# Reading the interface of a minibinder against a LamG-like domain

The binder covers a face of the target built from beta strands and the loops around them, where aromatic side chains lie among lysines, arginines and accessible backbone groups. The target is a LamG-like jellyroll fold domain-containing protein from a Poribacteria bacterium, and the sequence here may be just one domain of it.

Target: MRPAIAVLLMAAGISAWAVDPTVVLYMPFDDPPEGDLVRDLSIYGNHGRIIGGVKWRKDGKFGGAMEFLGNGKIEIPHSESLDLSKEMTLQIWFKTEVPQKGRFLLYKVHIGAGRNYEWGIYLTGGSKTVSMYVVDPSDQVKFVSGNGNWGDGEWHFLTGTYDGEKLRCYIDGELAGEVDWSRDVRRSEGPVVIGTWGGNFFTGMLDEARILKVALSPEQIKREYESGYETSPVDPAGDLPTMWGEIKGGGLIPR

The binder has 86 residues and meets this surface with two helices and the loop between them.

Starting design: MTVEDFRIEIATDEKISESEYQSGRNLLDSILEDEEDSPEDLVEILSQVANQFGLKFEDKSGEDGPSKEAAKAAAKLMIKLIEKLL

Modelled complex:
């Protein structure tokens, strides 16, 4: 994005990340939903709908967040922009205070034979294991996992990436696991779902859901964990300057 | 672990990396410590591990379904089996 265009957008109150074409979903949850409508701030307009017990809260990790009550989800209809296969980044902040049944925090539903998911980030083991999962067209699963204590009532940042050669899982900006995999992820017209899988519903807080069609670098993920998204421009090769900060008329906006 | 609840066998000659082993181990260890998931949900996690590592995995628990004890015994056996693929 050119600096002059970005400065004009910021003067109009439009954030620079709202025009980044590699971001295919961004739900910061900073405003209350409009009825059941949850806004996607990406250029693709992949808005979601609340089904069941999900409530907006003002006290999120960054601004507002969504509280999941153990019987609700956010469902985002399929679109071509969400039909990822060769590269991706999946990200979400979560906070939960008790061990929970295993479920995807964010995943793409598969419509077809075999397993009912295509890709996703998963919390299981009584909130002790985080994972990134993908499935190929032959219903072959690949996952990468990391263990810890993620149900401790603190905010945690889960990121999964696939770069066409490796599947990686990060928690709190640090690599938790990595495996080789170089197959296309299977595709269908199934929706993206936040907060449930297989009748298991998340209980806790979710914030800052993002999906990108590129694999972020470890350095970018660590910056996002430490400084938040709006000061961490998308740079898969790690060679862009602090472009988003420069967009605002020669000064960075503090967090 | 009873043979009649699950049958689990290596069905591949392919080796795995240490990182693949560790990821599978992380999920299987989470089953051993799990108090929240139903036995059926634990079996689904076992099925995912079996699929990734080329294990044949058959649930023979009958109409009463699996128990948590049986799922944990299966997880222990799967740890031993995927270790042989290193």
């Amino acid at each position: 994005m050119r600096p002059a265009i970005a400065v004009l957008l910021m003067a109009a109150g439009i954030s620079a990340w709202a025009v980044d074409p590699t971001v295919v979903l961004y739900m910061p949850f900073d405003d209350p939903p409009e009825g059941d409508l949850v806004r996607d701030l990406s250029i693709y307009g992949n808005h979601g709908r609340i089904i069941g017990g999900v409530k907006w809260r003002k006290d999120g990790k960054f601004g507002g967040a969504m509280e999941f009550l153990g019987n609700g989800k956010i469902e985002i209809p399929h679109s071509e922009s969400l039909d990822l296969s060769k590269e991706m980044t999946l990200q979400i902040w979560f906070k939960t205070e008790v061990p929970q049944k295993g479920r995807f925090l964010l995943y793409k539903v598969h419509i077809g034979a075999g397993r009912n998911y295509e890709w996703g980030i998963y919390l299981t083991g009584g909130s002790k294991t985080v994972s990134m999962y993908v499935v190929d067209p032959s219903d072959q699963v690949k996952f990468v996992s990391g263990n810890g204590n993620w149900g401790d009532g603190e905010w945690h940042f889960l990121t999964g990436t696939y770069d066409g050669e490796k599947l990686r899982c990060y928690i709190d900006g640090e690599l938790a696991g990595e495996v080789d995999w170089s197959r296309d992820v299977r595709r269908s017209e199934g929706p993206v779902v936040i907060g449930t899988w297989g009748g298991n519903f998340f209980t806790g807080m979710l914030d800052e859901a993002r999906i990108l069609k590129v694999a972020l670098s470890p350095e970018q993920i660590k910056r996002e964990y430490e400084s938040g998204y709006e000061t961490s421009p998308v740079d898969p090769a790690g060679d862009l300057p602090t472009m988003w900060g420069e967009i605002k008329g020669g000064g960075l906006i503090p967090r | 672990m009873t043979v009649e609840d699950f049958r689990i066998e290596i069905a591949t000659d392919e080796k795995i990396s240490e990182s693949e082993y560790q990821s599978g181990r992380n999920l299987l260890d989470s089953i051993l410590e799990d108090e929240e998931d139903s036995p059926e949900d634990l079996v689904e996690i076992l099925s995912q591990v079996a699929n990734q590592f080329g294990l044949k995995f058959e649930d023979k628990s009958g109409e009463d379904g699996p128990s948590k004890e049986a799922a944990k015994a299966a997880a222990k056996l799967m740890i031993k089996l995927i270790e042989k693929l290193l």

All structures here are modeled, so every effect on binding is a prediction and not a measurement. Each mutant carries one or more swaps, chosen by a script, and is compared with the reference, the best design so far, from which it is made.

Mutant 1. S23F, N26D and E36D together rank far worse than the starting design. In the binder's first helix, Ser23 rests against target Phe143 and Val144, and both Ser23 and Asn26 hydrogen bond to the backbone of target Ser145. Binder Glu36 lies along the target loop from Pro99 to Lys101. The mutant cannot be placed reliably on the target, and this comparison cannot assign the blame to any one swap.

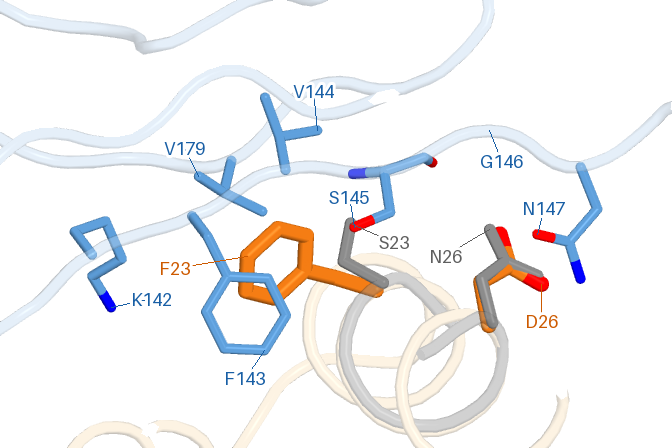
S23F and N26D laid onto the reference pose near target Phe143, Val144, Ser145 and Asn147, with old side chains gray, new ones orange and target residues blue. Dashes in these pictures mark polar contacts in a single prediction; the text goes by what most predictions agree on, which may be fewer bonds.

Mutant 2. N51S ranks better and becomes the reference. In the binder's second helix, Asn51 touches target Arg115, Gln140 and Val141, with hydrogen bonds to Gln140 and the backbones of Asp139 and Val141. The shorter serine keeps the bonds to Gln140 and Val141 but gives up Asp139 and Arg115. Elsewhere, binder Glu44 gains a salt bridge to target Arg115, and binder Ser23 and Asn26 gain hydrogen bonds to target Ser145. A smaller polar residue may let both helices settle more comfortably.

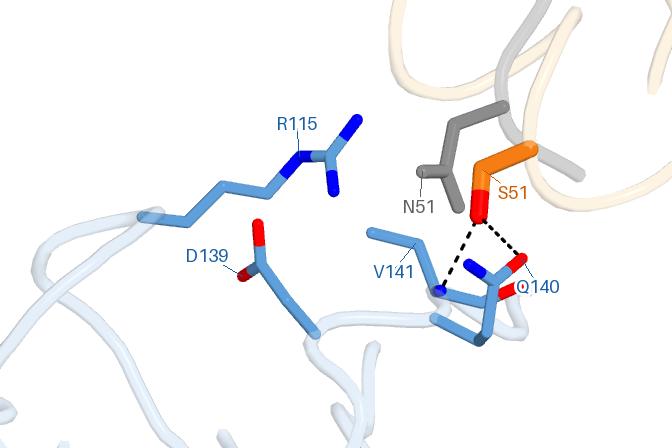
N51S beside target Arg115, Asp139, Gln140 and Val141.

Mutant 3. S23F, E33G and E35P are predicted to be severely damaging as a set. In the reference, binder Ser23 bonds to target Ser145, binder Glu33 forms a salt bridge with target Lys128, and binder Glu35 has no lasting contact. No dependable complex emerges. Added bulk at 23, lost charge at 33 and the backbone effects of glycine and proline could all contribute.

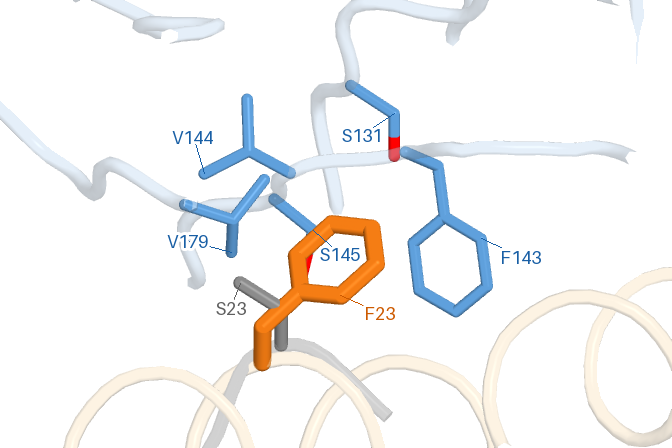
S23F overlaid on the reference pose near target Ser131, Phe143, Val144 and Ser145.

Mutant 4. With S23F, E33D and F53Y, the design ranks far worse. Aspartate keeps the charge that faces target Lys128, though with less reach, and tyrosine adds a hydroxyl to a binder ring that only grazes target Phe143. The binding pose is again uncertain. Suspicion falls on S23F, which mutants 1 and 3 share, but none of these isolates it.

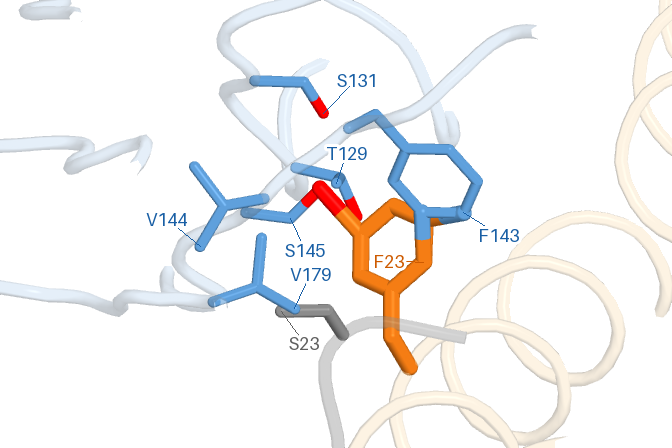
S23F with target Thr129, Ser131, Phe143, Val144 and Ser145.

Mutant 5. E20D, D41F and V49I are predicted to be strongly advantageous, and all three join N51S in the reference. Binder Asp41 has only a hydrogen bond to target Asn200, whereas Phe41 nestles among target Gly102, Arg103, Phe104, Trp197 and Asn200. Binder Asp20 keeps the salt bridge to target Lys142 but lets go of Val179, and Ile49 touches target Phe143 as valine does. Nearby, binder Leu27, Glu44 and Ile45 gain contact with target Ser145, Tyr117 and Tyr122, respectively, while binder Gln48 loses target Tyr133. Covering an aromatic patch with a ring is a plausible source of the gain, though the swaps arrive together.

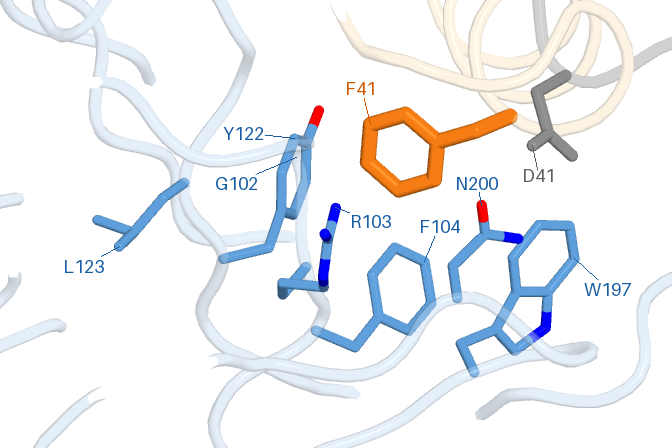
D41F among target Gly102, Arg103, Phe104, Trp197 and Asn200.

Mutant 6. S23D ranks far worse. The binder's small, neutral Ser23 sits close against the target strand from Phe143 to Ser145 and bonds to its backbone. With aspartate there, the model finds no convincing pose. The side chain is larger, charged and unable to donate a hydrogen bond, any of which might be costly in such close quarters.

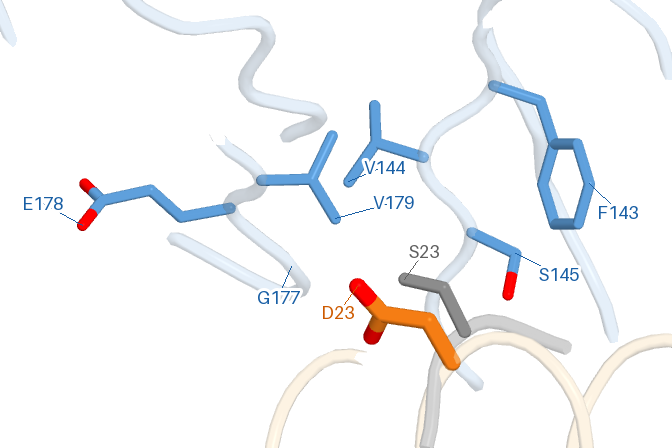
S23D placed on the reference pose near target Phe143, Val144, Ser145 and Glu178.

Mutant 7. The swap D37N is predicted to be highly damaging. In the binder's loop, either residue touches target Lys101 and bonds to the backbone of Gly102. What changes is the link to target Arg103, which goes from a salt bridge to a hydrogen bond. Since aspartate and asparagine have nearly the same shape, the negative charge appears to be what matters.

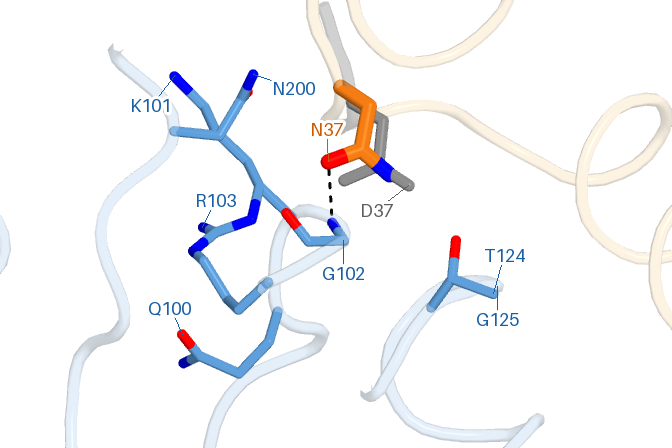
D37N next to target Lys101, Gly102 and Arg103.

Mutant 8. S47E ranks worse. Binder Ser47 holds target Arg115 through both its side chain and its backbone, while glutamate retains only the backbone hydrogen bond. An acid beside an arginine looks attractive, but no salt bridge appears here, perhaps because the longer side chain overshoots. A new contact between binder Glu36 and target Gln100 does not make up the difference.

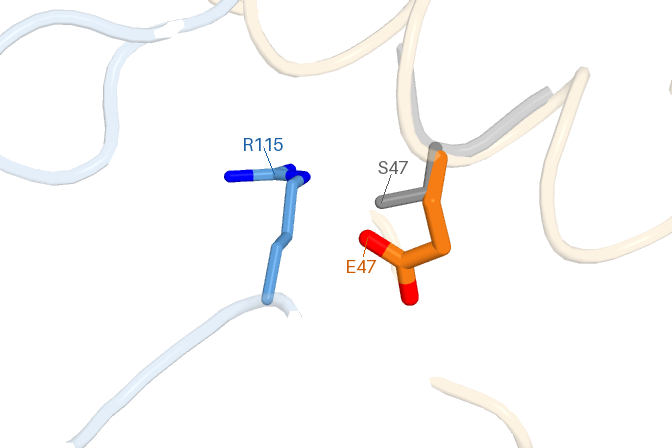
S47E alongside target Arg115.

Mutant 9. D5G is predicted to be tolerated, ranking about level with the reference, and is not carried forward. Position 5 lies in a loop near the binder's N terminus, where neither aspartate nor glycine consistently meets the target. That probably explains the indifference.

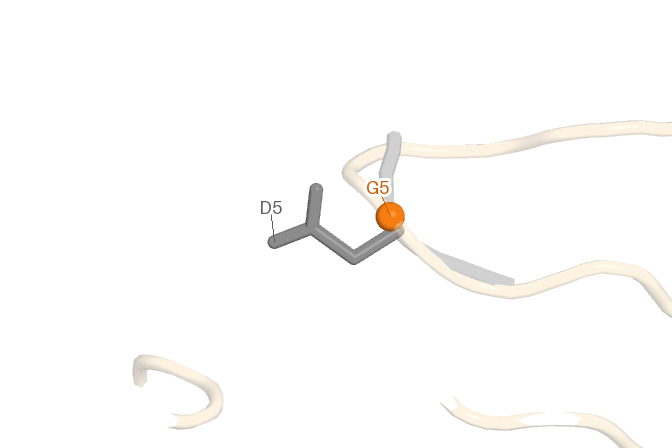
D5G, with no target residue near enough to be drawn.

Mutant 10. With F41L, the design ranks far worse. Leucine still reaches target Arg103, Trp197 and Asn200 but loses Gly102 and Phe104. Binder Ile45 also parts from target Tyr122, although binder Asp20 picks up target Val179. This single swap shows that Phe41 matters to the prediction in its own right. Being hydrophobic seems insufficient, and the patch probably suits a broad, flat ring.

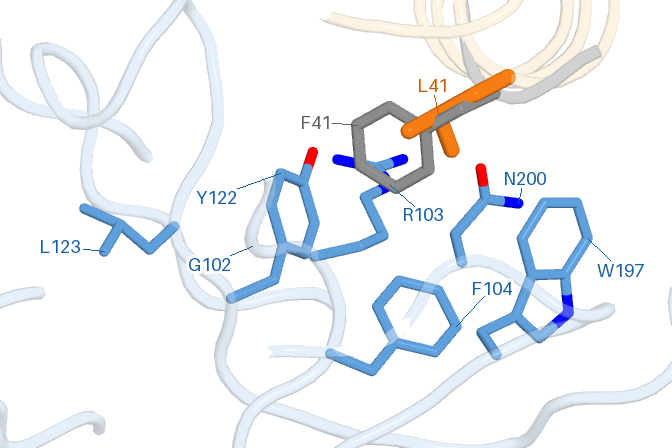
F41L among target Gly102, Arg103, Phe104, Tyr122, Trp197 and Asn200.

Mutant 11. D34K is predicted to be very damaging. Asp34, in the binder's loop, has no stable contact with the target, and the mutant has no trustworthy pose, so contacts do not explain the result. One possibility is that reversing the charge makes this acidic loop a poorer match for the target's basic Lys101, Arg103 and Lys128.

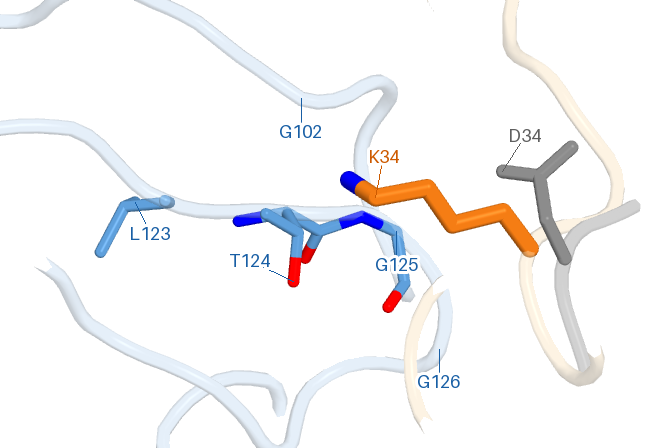
D34K superimposed on the reference pose near target Gly102, Leu123, Thr124 and Gly125.

Mutant 12. The combination of G24Y, E36D and Q48I ranks far worse. In the reference, binder Gly24 brushes target Phe143, Glu36 leans on target Lys101, and Gln48 hydrogen bonds to target Tyr117 and Tyr122 while touching Val141. The mutant's placement is unresolved. Tyrosine may not fit where glycine sits, and isoleucine cannot make glutamine's side-chain hydrogen bonds, but the effects cannot be separated.

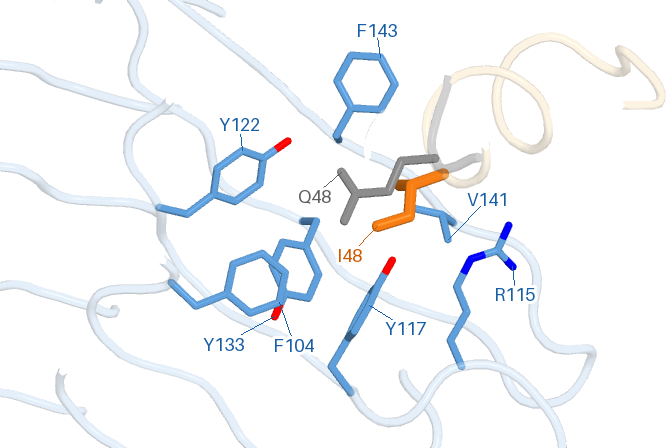
Q48I laid over the reference pose near target Tyr117, Tyr122, Tyr133 and Val141.

Mutant 13. S51A ranks far worse than the reference. Binder Ser51 bonds to target Gln140 and the backbone of Val141, whereas alanine makes only glancing contact with those residues and Arg115. The swap removes just a hydroxyl, which suggests that serine's advantage over asparagine depends on staying polar as well as being small.

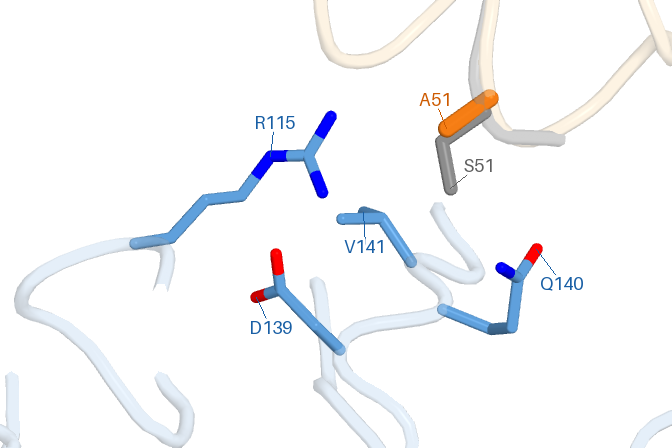
S51A facing target Arg115, Asp139, Gln140 and Val141.

Mutant 14. On its own, S23F is predicted to be severely damaging. Binder Ser23 fits against target Phe143 and Val144 and bonds to Ser145, but phenylalanine leaves no well-defined complex. This swap could therefore account for mutants 1, 3 and 4, although their other swaps are not cleared. Together with S23D, it points to a tight spot suited to a small, neutral side chain.

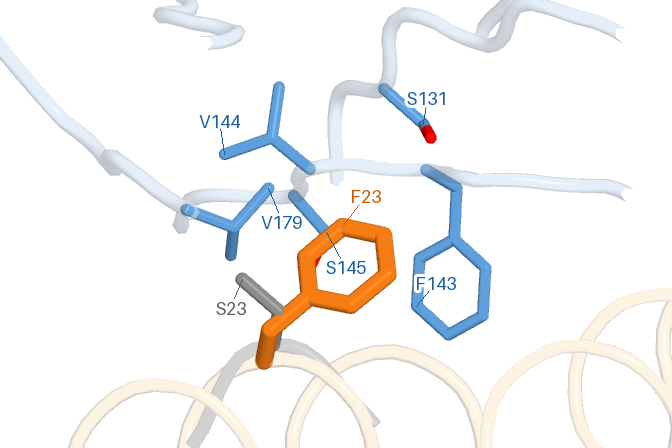
S23F set onto the reference pose beside target Phe143, Val144, Ser145 and Val179.

Mutant 15. S51W ranks far worse. Tryptophan puts a large double ring where binder Ser51 bonds to target Gln140 and Val141, and the binder no longer docks reliably. Crowding is the likely cause. Among serine, asparagine, alanine and tryptophan, the predictions prefer the smallest side chain that can still hydrogen bond.

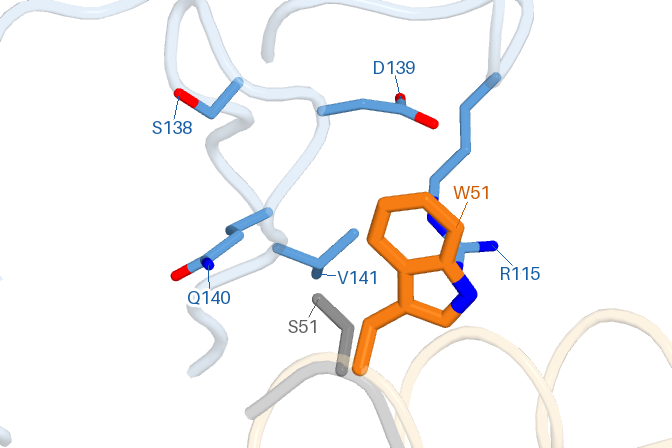
S51W near target Arg115, Asp139, Gln140 and Val141.

Mutant 16. D20E is predicted to be tolerated, with essentially no change in rank, so the reference keeps Asp20. Restoring the starting glutamate preserves the salt bridge to target Lys142 and regains contact with Val179. Either acid seems to serve, which implies that E20D contributes little to the gain in mutant 5.

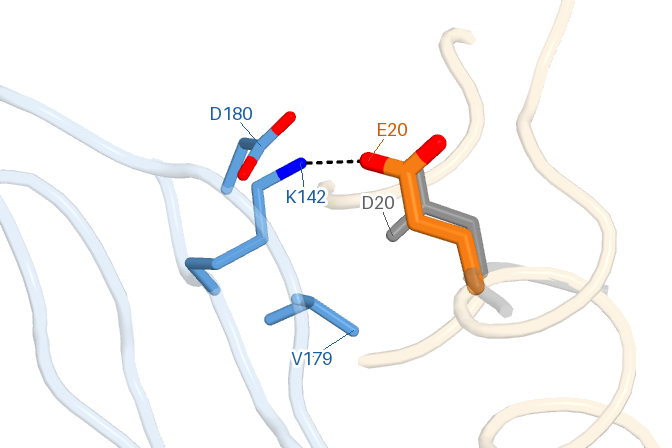
D20E with target Lys142, Val179 and Asp180.

The best design overall is mutant 5, which carries E20D, D41F, V49I and N51S. It ranks far better than the start, and its interface is predicted with confidence.

Final design: MTVEDFRIEIATDEKISESDYQSGRNLLDSILEDEEDSPEFLVEILSQIASQFGLKFEDKSGEDGPSKEAAKAAAKLMIKLIEKLL

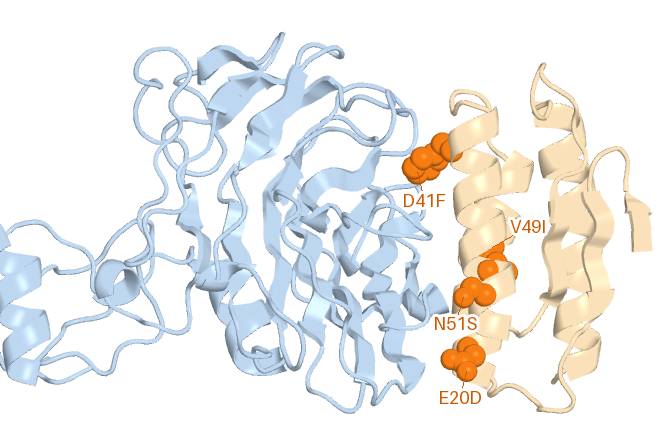
The whole final complex, with the target pale blue, the binder pale orange and the side chains that differ from the start as orange spheres.

What does this target want from a binder? The predictions favor an aromatic ring at binder position 41, against target Phe104 and Trp197, and a negative charge at 37, paired with target Arg103. They also favor small hydrogen-bonding side chains where the helices meet the target's strands: Ser23 at target Ser145, and Ser51 at target Gln140 and Val141. Serine is preferred to glutamate at 47, beside target Arg115, while either acid at 20 can pair with target Lys142. Binder Leu27, Ile49 and Gln52 gather around target Phe143, and binder Gln48 bonds to target Tyr117 and Tyr122, though none of these is tested alone.

The predictions argue against bulk or negative charge at 23, a large ring or a missing hydroxyl at 51, leucine at 41 and a neutral amide at 37. They also disfavor lysine at 34, even though the aspartate it replaces has no steady hold on the target.